An arginine on the C-terminal helix of the target, 4-oxalocrotonate tautomerase from an unclassified Limnohabitans, stood between a largely nonpolar tail and a set of polar loops. Together they formed the site for a helical minibinder of 67 residues.

Target sequence: MTLKLSAHAQLKDAQALSLALTQLSAQVLHKRADVTSVVFERIAANDWWVGGDTHEHIRVQLDIRITQGTNTEAEKAAFITQAFALLPEHLAAGQTMHATSYISVQELPATDWGYGGLTQQQRRVATVGL

Starting binder: PPIPPADLDDLLGWLRNLRAKGKATPEERRMMKRILAAIRRHAERTGDEELAAFVADPDFEALLRQR

Here is the predicted structure of the unmutated complex.
């Protein structure tokens, strides 16, 4: 997962948010916690534009990558809804997340990504045998 | 050798998604047979009764019989 944060967004506890996002992925998408990567990126104020304007609103963009064909449409929709509800709880007191914050679920063919130097297809084939 | 947990989750996710679709291509049916067999062996080896029950779901057999 990659979470982009607008310049003024302040997290209460980055480790707690990382754990909460990892647990959400495990509960809703059934993804293994110990291989879930969470990366935070802070975006400068002049690098985030909505409607052609730069505003001082608190925004986030969460992108998760998953293997194609391993989650249902309902599971992906539930993750988007619950991630959008979860993120404001981890902002500093008095901060409000703007509605133009995006949660995306990006599906990748098993042949086109992986970890540890192997594709997910290579891991699948090795696991099921010949 | 037991299936690593992350690789098991990939296989389980694939099966759950296929079951939810309710239809399988010939290629998907061939892969489903291999995945079910691998998980059955793993469940027997580890004594995992919940996993054995999951792969015994009659919905998988119904998908295998679609023509």
């Amino acid at each position: 997962m990659t979470l982009k944060l607008s310049a003024h967004a302040q997290l209460k506890d980055a480790q707690a948010l990382s754990l909460a996002l990892t647990q959400l992925s495990a509960q809703v998408l059934h993804k293994r916690a110990d291989v879930t990567s969470v990366v935070f990126e802070r975006i400068a104020a002049n690098d985030w534009w909505v409607g052609g304007d730069t505003h001082e609103h608190i925004r986030v963009q969460l992108d998760i990558r998953i293997t194609q064909g391993t989650n249902t449409e309902a599971e992906k929709a539930a993750f988007i809804t619950q991630a959008f509800a979860l993120l404001p709880e981890h902002l500093a007191a008095g901060q409000t997340m703007h509605a133009t914050s995006y949660i995306s679920v990006q599906e990748l063919p098993a042949t086109d990504w992986g970890y540890g130097g192997l594709t997910q297809q290579q891991r699948r084939v090795a696991t099921v045998g010949l | 050798p037991p299936i690593p947990p992350a690789d098991l989750d990939d296989l389980l996710g694939w099966l759950r998604n296929l079951r939810a679709k309710g239809k399988a291509t010939p290629e998907e049916r061939r892969m489903m047979k291999r995945i079910l067999a691998a998980i059955r062996r793993h469940a027997e080896r580890t004594g995992d009764e919940e996993l054995a029950a999951f792969v015994a779901d009659p919905d998988f057999e119904a998908l295998l019989r679609q023509r």

All structures and outcomes described here were computed, and none was measured.

That arginine, Arg124, began in a salt bridge with Asp10 on the binder's first helix. The same helix reached the target loops around Arg32 and Gly69, while the second lay against the tail at target Val128 and Leu130. Each candidate was made from the working design, the best up to that point.

The first candidate had proline in place of Asp9, a first-helix residue that grazed target His30 and Arg32. Predicted binding was essentially unchanged, and the edit was dropped. Proline stayed just as peripheral, and contacts gained and lost elsewhere may have balanced out.

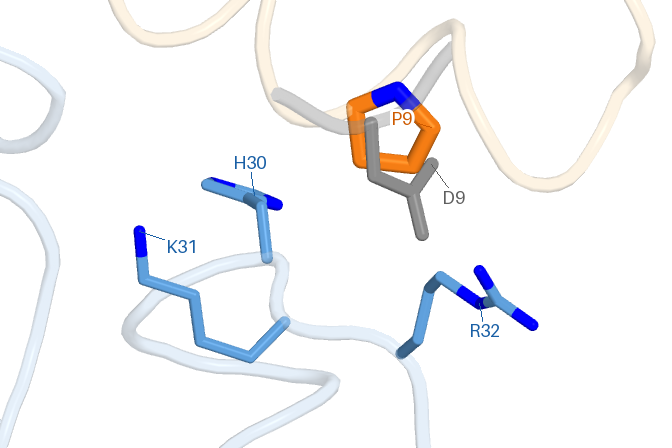
Proline (orange) in place of binder Asp9 (gray), with target His30, Lys31 and Arg32 in blue. In every panel, a dashed line is a polar contact in that particular model; the text follows the consensus of the predictions, so the two can differ.

Glutamate in place of Asn17 came with leucine in place of Arg34 and threonine in place of Ile35. Asn17 had hydrogen-bonded to the target's Gly69 backbone, Arg34 had rested on the tail, and Ile35 had skimmed target Val128. The candidate ranked far lower. No reliable bound arrangement emerged, leaving the responsible edit unknown.

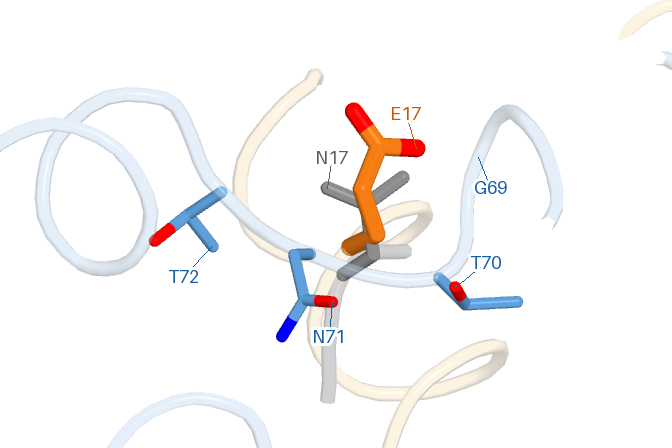
Glutamate in place of binder Asn17, beside target Gly69 through Thr72.

Tyrosine in place of Trp14 changed a first-helix residue only loosely touching target Gly69, Thr70 and Arg124. Predicted binding improved, and this became the working design. Tyr14 settled against Arg124, while binder Arg16 gained a salt bridge to target Glu75 and binder Ala20 met target Thr72. The smaller ring probably fitted better alongside the arginine.

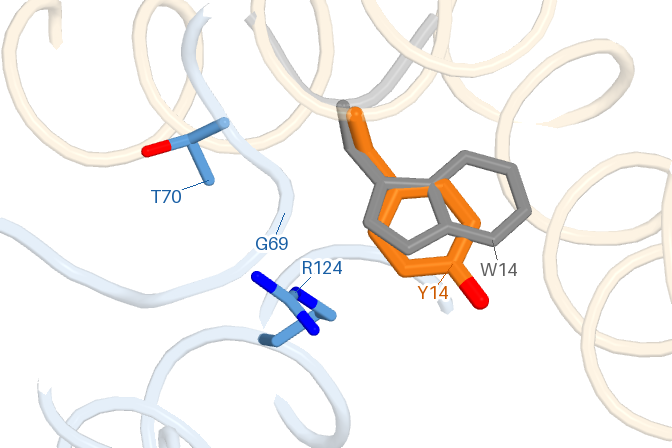
Tyrosine in place of binder Trp14, with target Gly69, Thr70 and Arg124.

Next came arginine in place of Tyr14, the ring lying against target Arg124. It underperformed heavily in silico. The binder could not be placed with confidence, plausibly because the edit set two positive charges side by side.

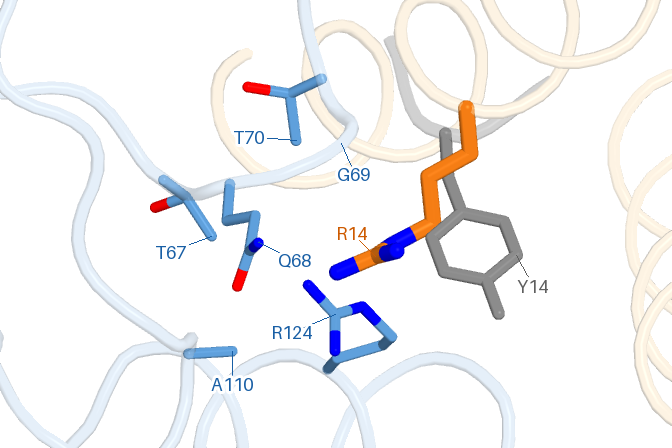
Arginine in place of binder Tyr14, near target Gly69, Thr70 and Arg124.

Another candidate combined leucine in place of Asp9 with tyrosines in place of Asn17 and Met31. Asp9 had been peripheral, Asn17 had bonded to target Gly69, and Met31 had leaned on target Arg124. Predicted binding was greatly reduced. No dependable complex formed; crowding by the new rings was one possible cause.

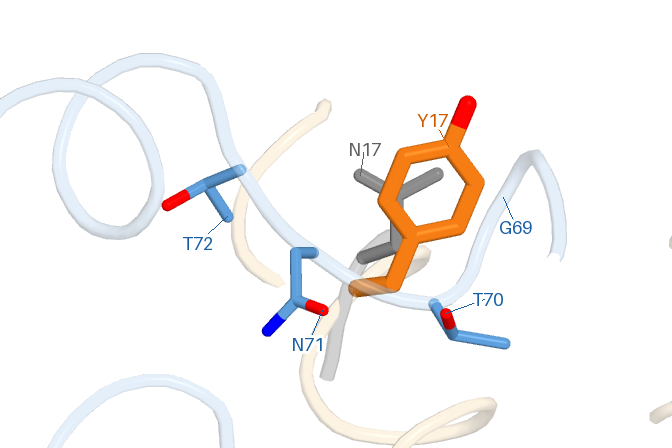
Tyrosine in place of binder Asn17, beside target Gly69 through Thr72.

Tyrosine in place of Arg41 altered a second-helix residue that hydrogen-bonded to the backbone of target Val128 and Leu130. This ranked lower. Tyrosine found no lasting contact, probably because its single hydroxyl could not reproduce arginine's spread of hydrogen-bond donors.

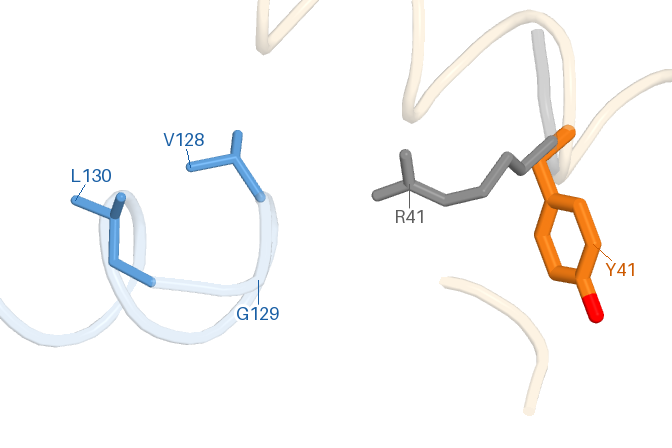
Tyrosine in place of binder Arg41, with target Val128, Gly129 and Leu130.

Also on the second helix, alanine went in place of Met31, a neighbour of target Arg124. The candidate underperformed in silico. Ala31 touched target Leu130 instead, and binder Tyr14 lost its contact with Arg124, suggesting that methionine helped hold ring and arginine together.

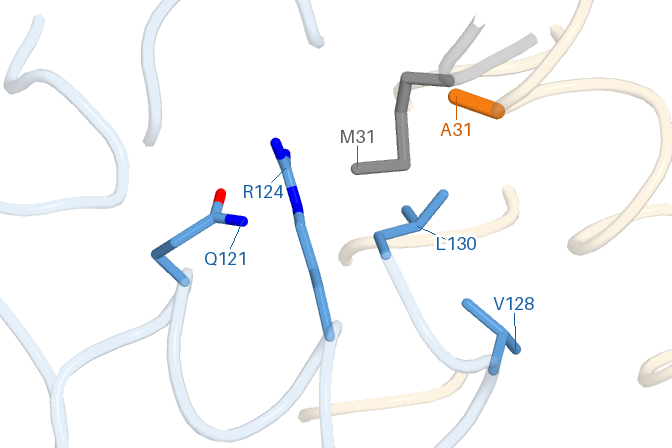
Alanine in place of binder Met31, near target Arg124, Val128 and Leu130.

Lysine in place of Arg41 kept the positive charge at the position bonded to the target's tail backbone. Predicted binding was reduced. Lysine made no persistent contact, so the shape of arginine's guanidinium group seemed to matter beyond its charge.

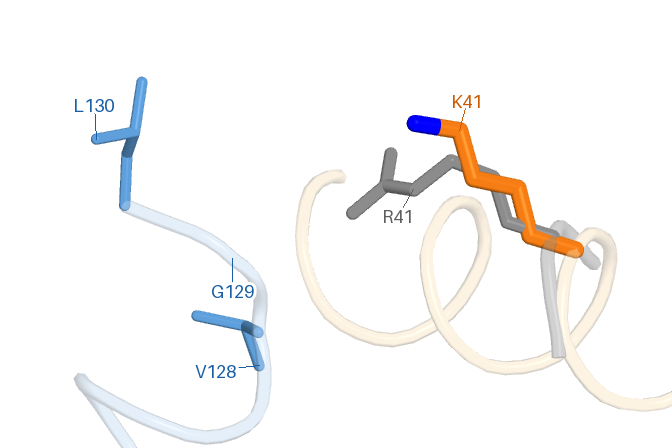
Lysine in place of binder Arg41, with target Val128, Gly129 and Leu130.

Leucine in place of Pro1, tyrosine in place of Asp9 and serine in place of Leu11 were tried together. Pro1 had touched target Leu130, Asp9 had sat at the rim, and Leu11 had covered target Thr127 and Val128. The ranking hardly moved, and the working design stayed. Leu1 lay free, Tyr9 met target Lys31 and Arg32, and Ser11 hydrogen-bonded to Thr127. These gains may have offset losses that included binder Arg16's salt bridge.

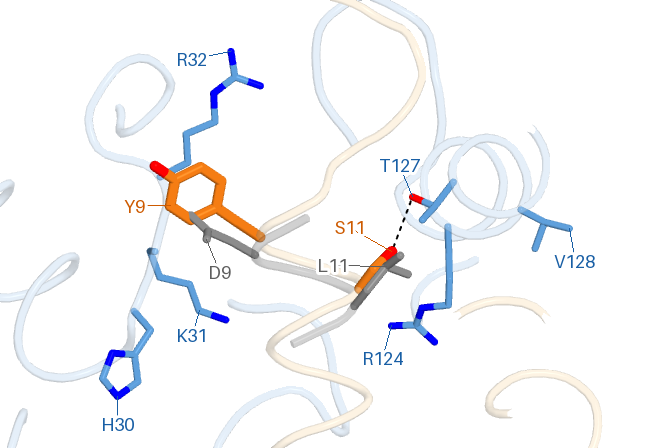
Serine in place of binder Leu11 and tyrosine in place of Asp9, with target Lys31, Arg32, Thr127 and Val128.

Aspartate in place of Arg41 reversed the charge of the side chain bonded to target Val128 and Leu130. The candidate ranked lower. Aspartate held no steady contact, as might be expected of a short acid unable to donate hydrogen bonds to backbone oxygens.

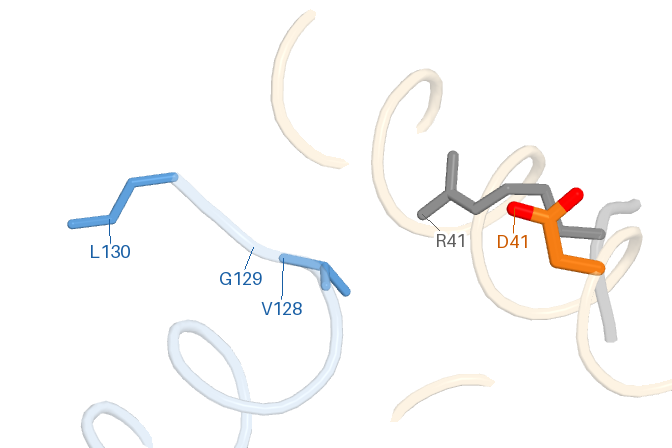
Aspartate in place of binder Arg41, with target Val128, Gly129 and Leu130.

One candidate carried glutamate in place of Pro5, tryptophan in place of Tyr14 and alanine in place of Glu50. Pro5 had rested on target Arg32 and Tyr14 on target Arg124; Glu50, on the third helix, had no regular partner. Predicted binding fell sharply. Glu5 formed a salt bridge with Arg32, but Trp14 only brushed Arg124, and binder Met31 and Arg41 lost their contacts. The earlier comparison at position 14 suggested that tryptophan explained part of the drop.

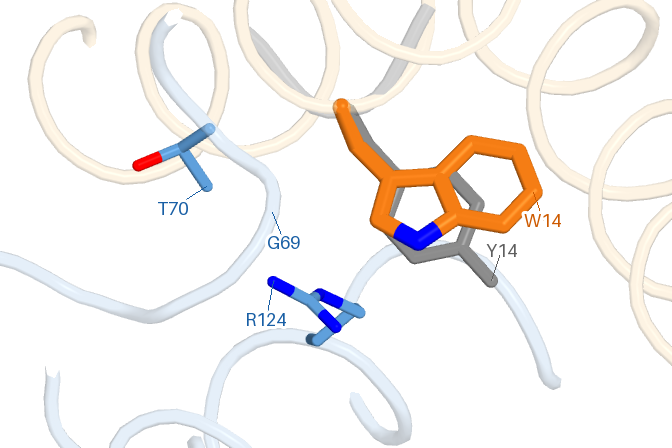
Tryptophan in place of binder Tyr14, with target Gly69, Thr70 and Arg124.

Alanine in place of Leu11 accompanied glutamate in place of Ala38 and lysine in place of Glu44. Leu11 and Ala38 had both touched target Val128, while Glu44 had no stable contact. The combination underperformed in silico. Ala11 fell out of contact, Glu38 stayed against Val128, and binder Arg41 lost its backbone bonds. A looser hold on the tail was the likely cause, though no edit was isolated.

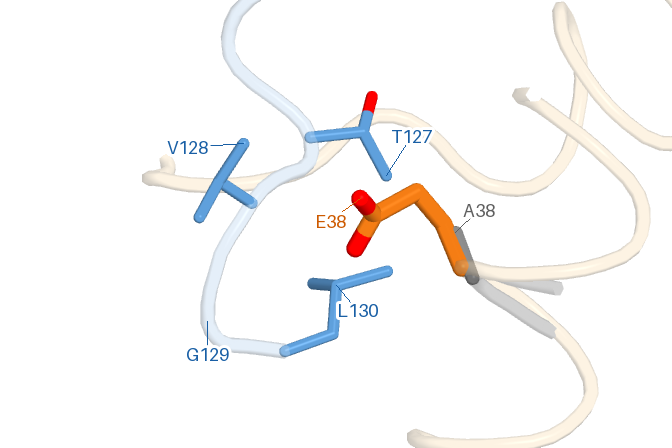
Glutamate in place of binder Ala38, beside target Thr127 through Leu130.

In the binder's opening loop, aspartate went in place of Pro4, which had lightly touched target Leu130. This ranked higher and was carried forward. Asp4 formed a salt bridge with target Arg32, apparently turning a marginal position into a useful charge pair.

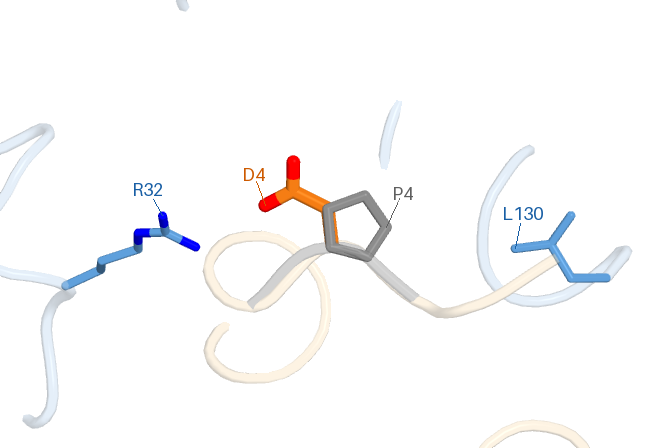
Aspartate in place of binder Pro4, with target Arg32 and Leu130.

The first helix then received glutamate in place of Ala6, histidine in place of Asp7 and glutamine in place of Arg16. Ala6 had touched target Arg32 and Asp7 target Thr127, while Arg16 had linked the target's His30, Thr70 backbone and Glu75. The result ranked far lower. Its placement was uncertain; glutamine's inability to form a salt bridge may have contributed.

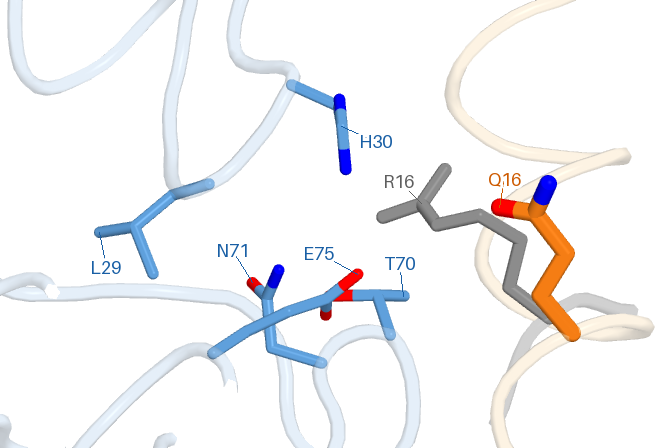
Glutamine in place of binder Arg16, near target His30, Thr70 and Glu75.

Leucine in place of Met31 exchanged one nonpolar side chain for another beside target Arg124. Predicted binding was much reduced. Like alanine, leucine met target Leu130 instead, and binder Tyr14 parted from Arg124. Methionine's long, unbranched shape probably mattered more than hydrophobicity alone.

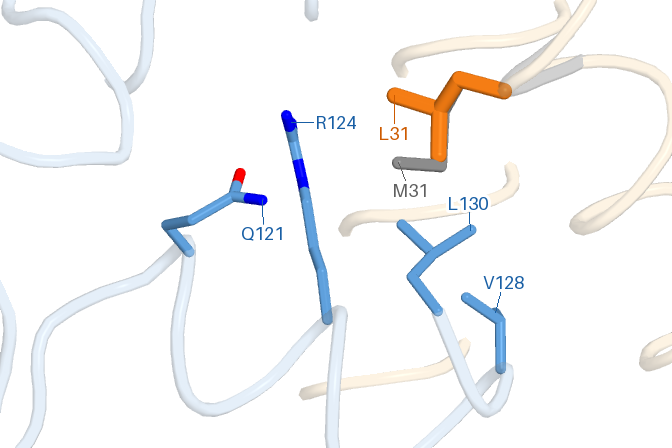
Leucine in place of binder Met31, near target Arg124, Val128 and Leu130.

Glutamine in place of Asp9 was joined by arginine in place of Lys23 and leucine in place of Ala52. Asp9 had grazed target His30, Lys31 and Arg32; the others, in a loop and the third helix, had no consistent target contact. The candidate outperformed the working design in silico and replaced it. Gln9 only brushed His30 and the other two remained unengaged, so the contacts did not explain the gain.

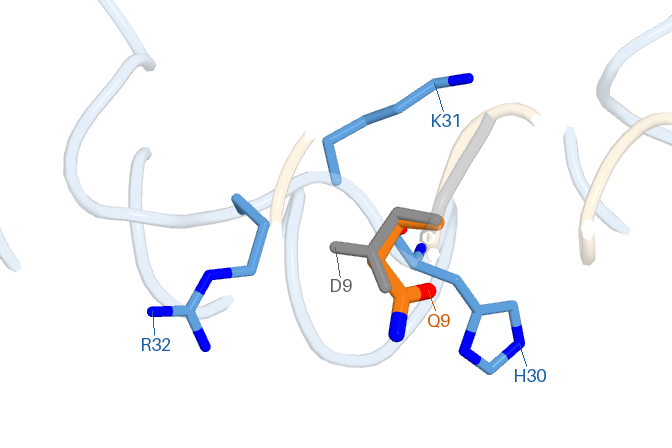
Glutamine in place of binder Asp9, with target His30, Lys31 and Arg32.

Leucine in place of Ala6, histidine in place of Asp10 and isoleucine in place of Leu11 followed. Ala6 had met target Arg32, Asp10 had paired with target Arg124, and Leu11 had lain on target Thr127 and Val128. This set underperformed by a wide margin in silico. No trustworthy complex emerged, and removing the acid was only one possible reason.

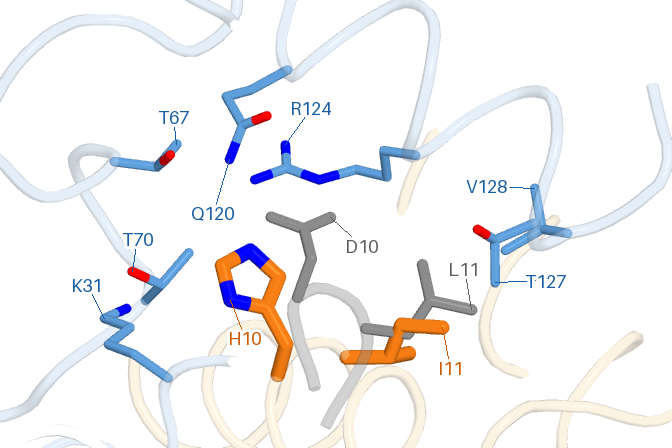
Histidine in place of binder Asp10 and isoleucine in place of Leu11, with target Arg124, Thr127 and Val128.

Methionine in place of Ile3 came with lysine in place of Arg16 and isoleucine in place of Arg34. Ile3 had touched target Thr127, Arg16 had engaged target His30, Thr70 and Glu75, and Arg34 had rested on target Val128. Predicted binding dropped steeply. Without a credible bound model, the effects could not be separated.

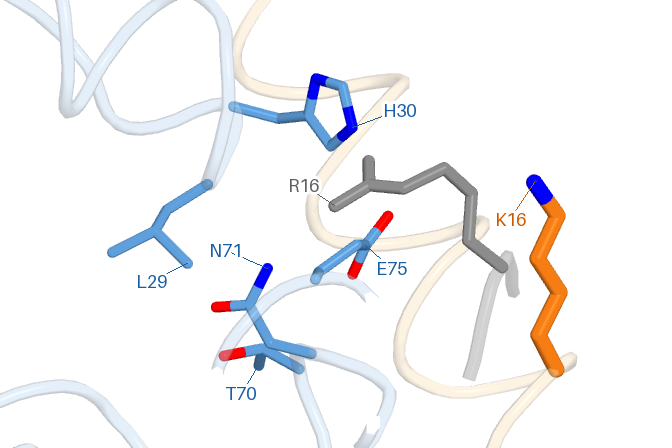
Lysine in place of binder Arg16, near target His30, Thr70 and Glu75.

Asparagine in place of Asp10 put a similarly sized amide where the acid had paired with target Arg124. The candidate ranked far lower. Asn10 merely skimmed target Thr70 and Gln120, and binder Arg16 lost its bond to the Thr70 backbone. With shape nearly conserved, the missing charge was the likely cause.

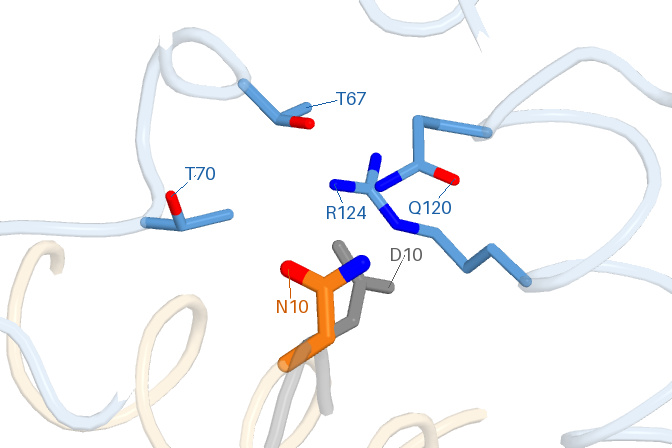
Asparagine in place of binder Asp10, with target Thr70, Gln120 and Arg124.

The best design overall carried tyrosine in place of Trp14, aspartate in place of Pro4, glutamine in place of Asp9, arginine in place of Lys23 and leucine in place of Ala52. It ranked far higher than the start, with a confidently predicted interface.

Final binder: PPIDPADLQDLLGYLRNLRAKGRATPEERRMMKRILAAIRRHAERTGDEELLAFVADPDFEALLRQR

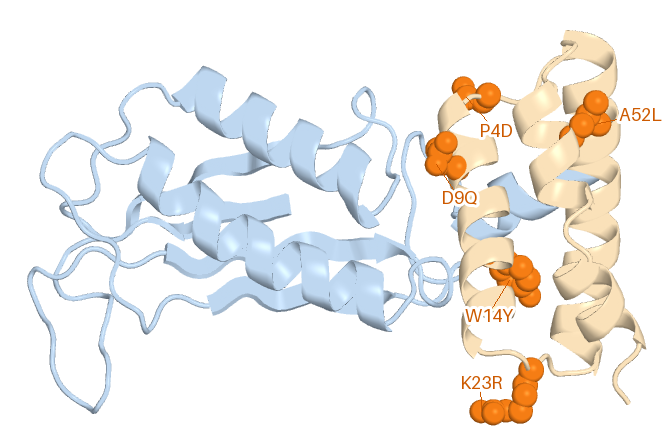
The whole final complex, with the target pale blue, the binder pale orange and side chains differing from the start as orange spheres.

Above all, the predictions favored a binder that surrounded target Arg124 with an acid at position 10, a tyrosine ring at 14 and a flexible methionine at 31. At the target's tail, they favored arginine at binder position 41 for backbone hydrogen bonds, with Leu11 and Ala38 retained against target Val128, although serine at 11 was tolerated in one combination. An acid at binder position 4, near target Arg32, also helped, though its salt bridge was not among the final model's contacts. Binder Arg16 and Asn17 supplied polar bonds to target Glu75 and the Gly69 loop, but were edited only in groups, so their individual importance remained less certain.

The edits to avoid, by these predictions, were a neutral amide at binder position 10, tryptophan or arginine at 14, alanine or leucine at 31, and tyrosine, lysine or aspartate at 41. Even conservative edits reduced predicted binding at these positions, whereas position 9, on the rim, accepted quite different side chains.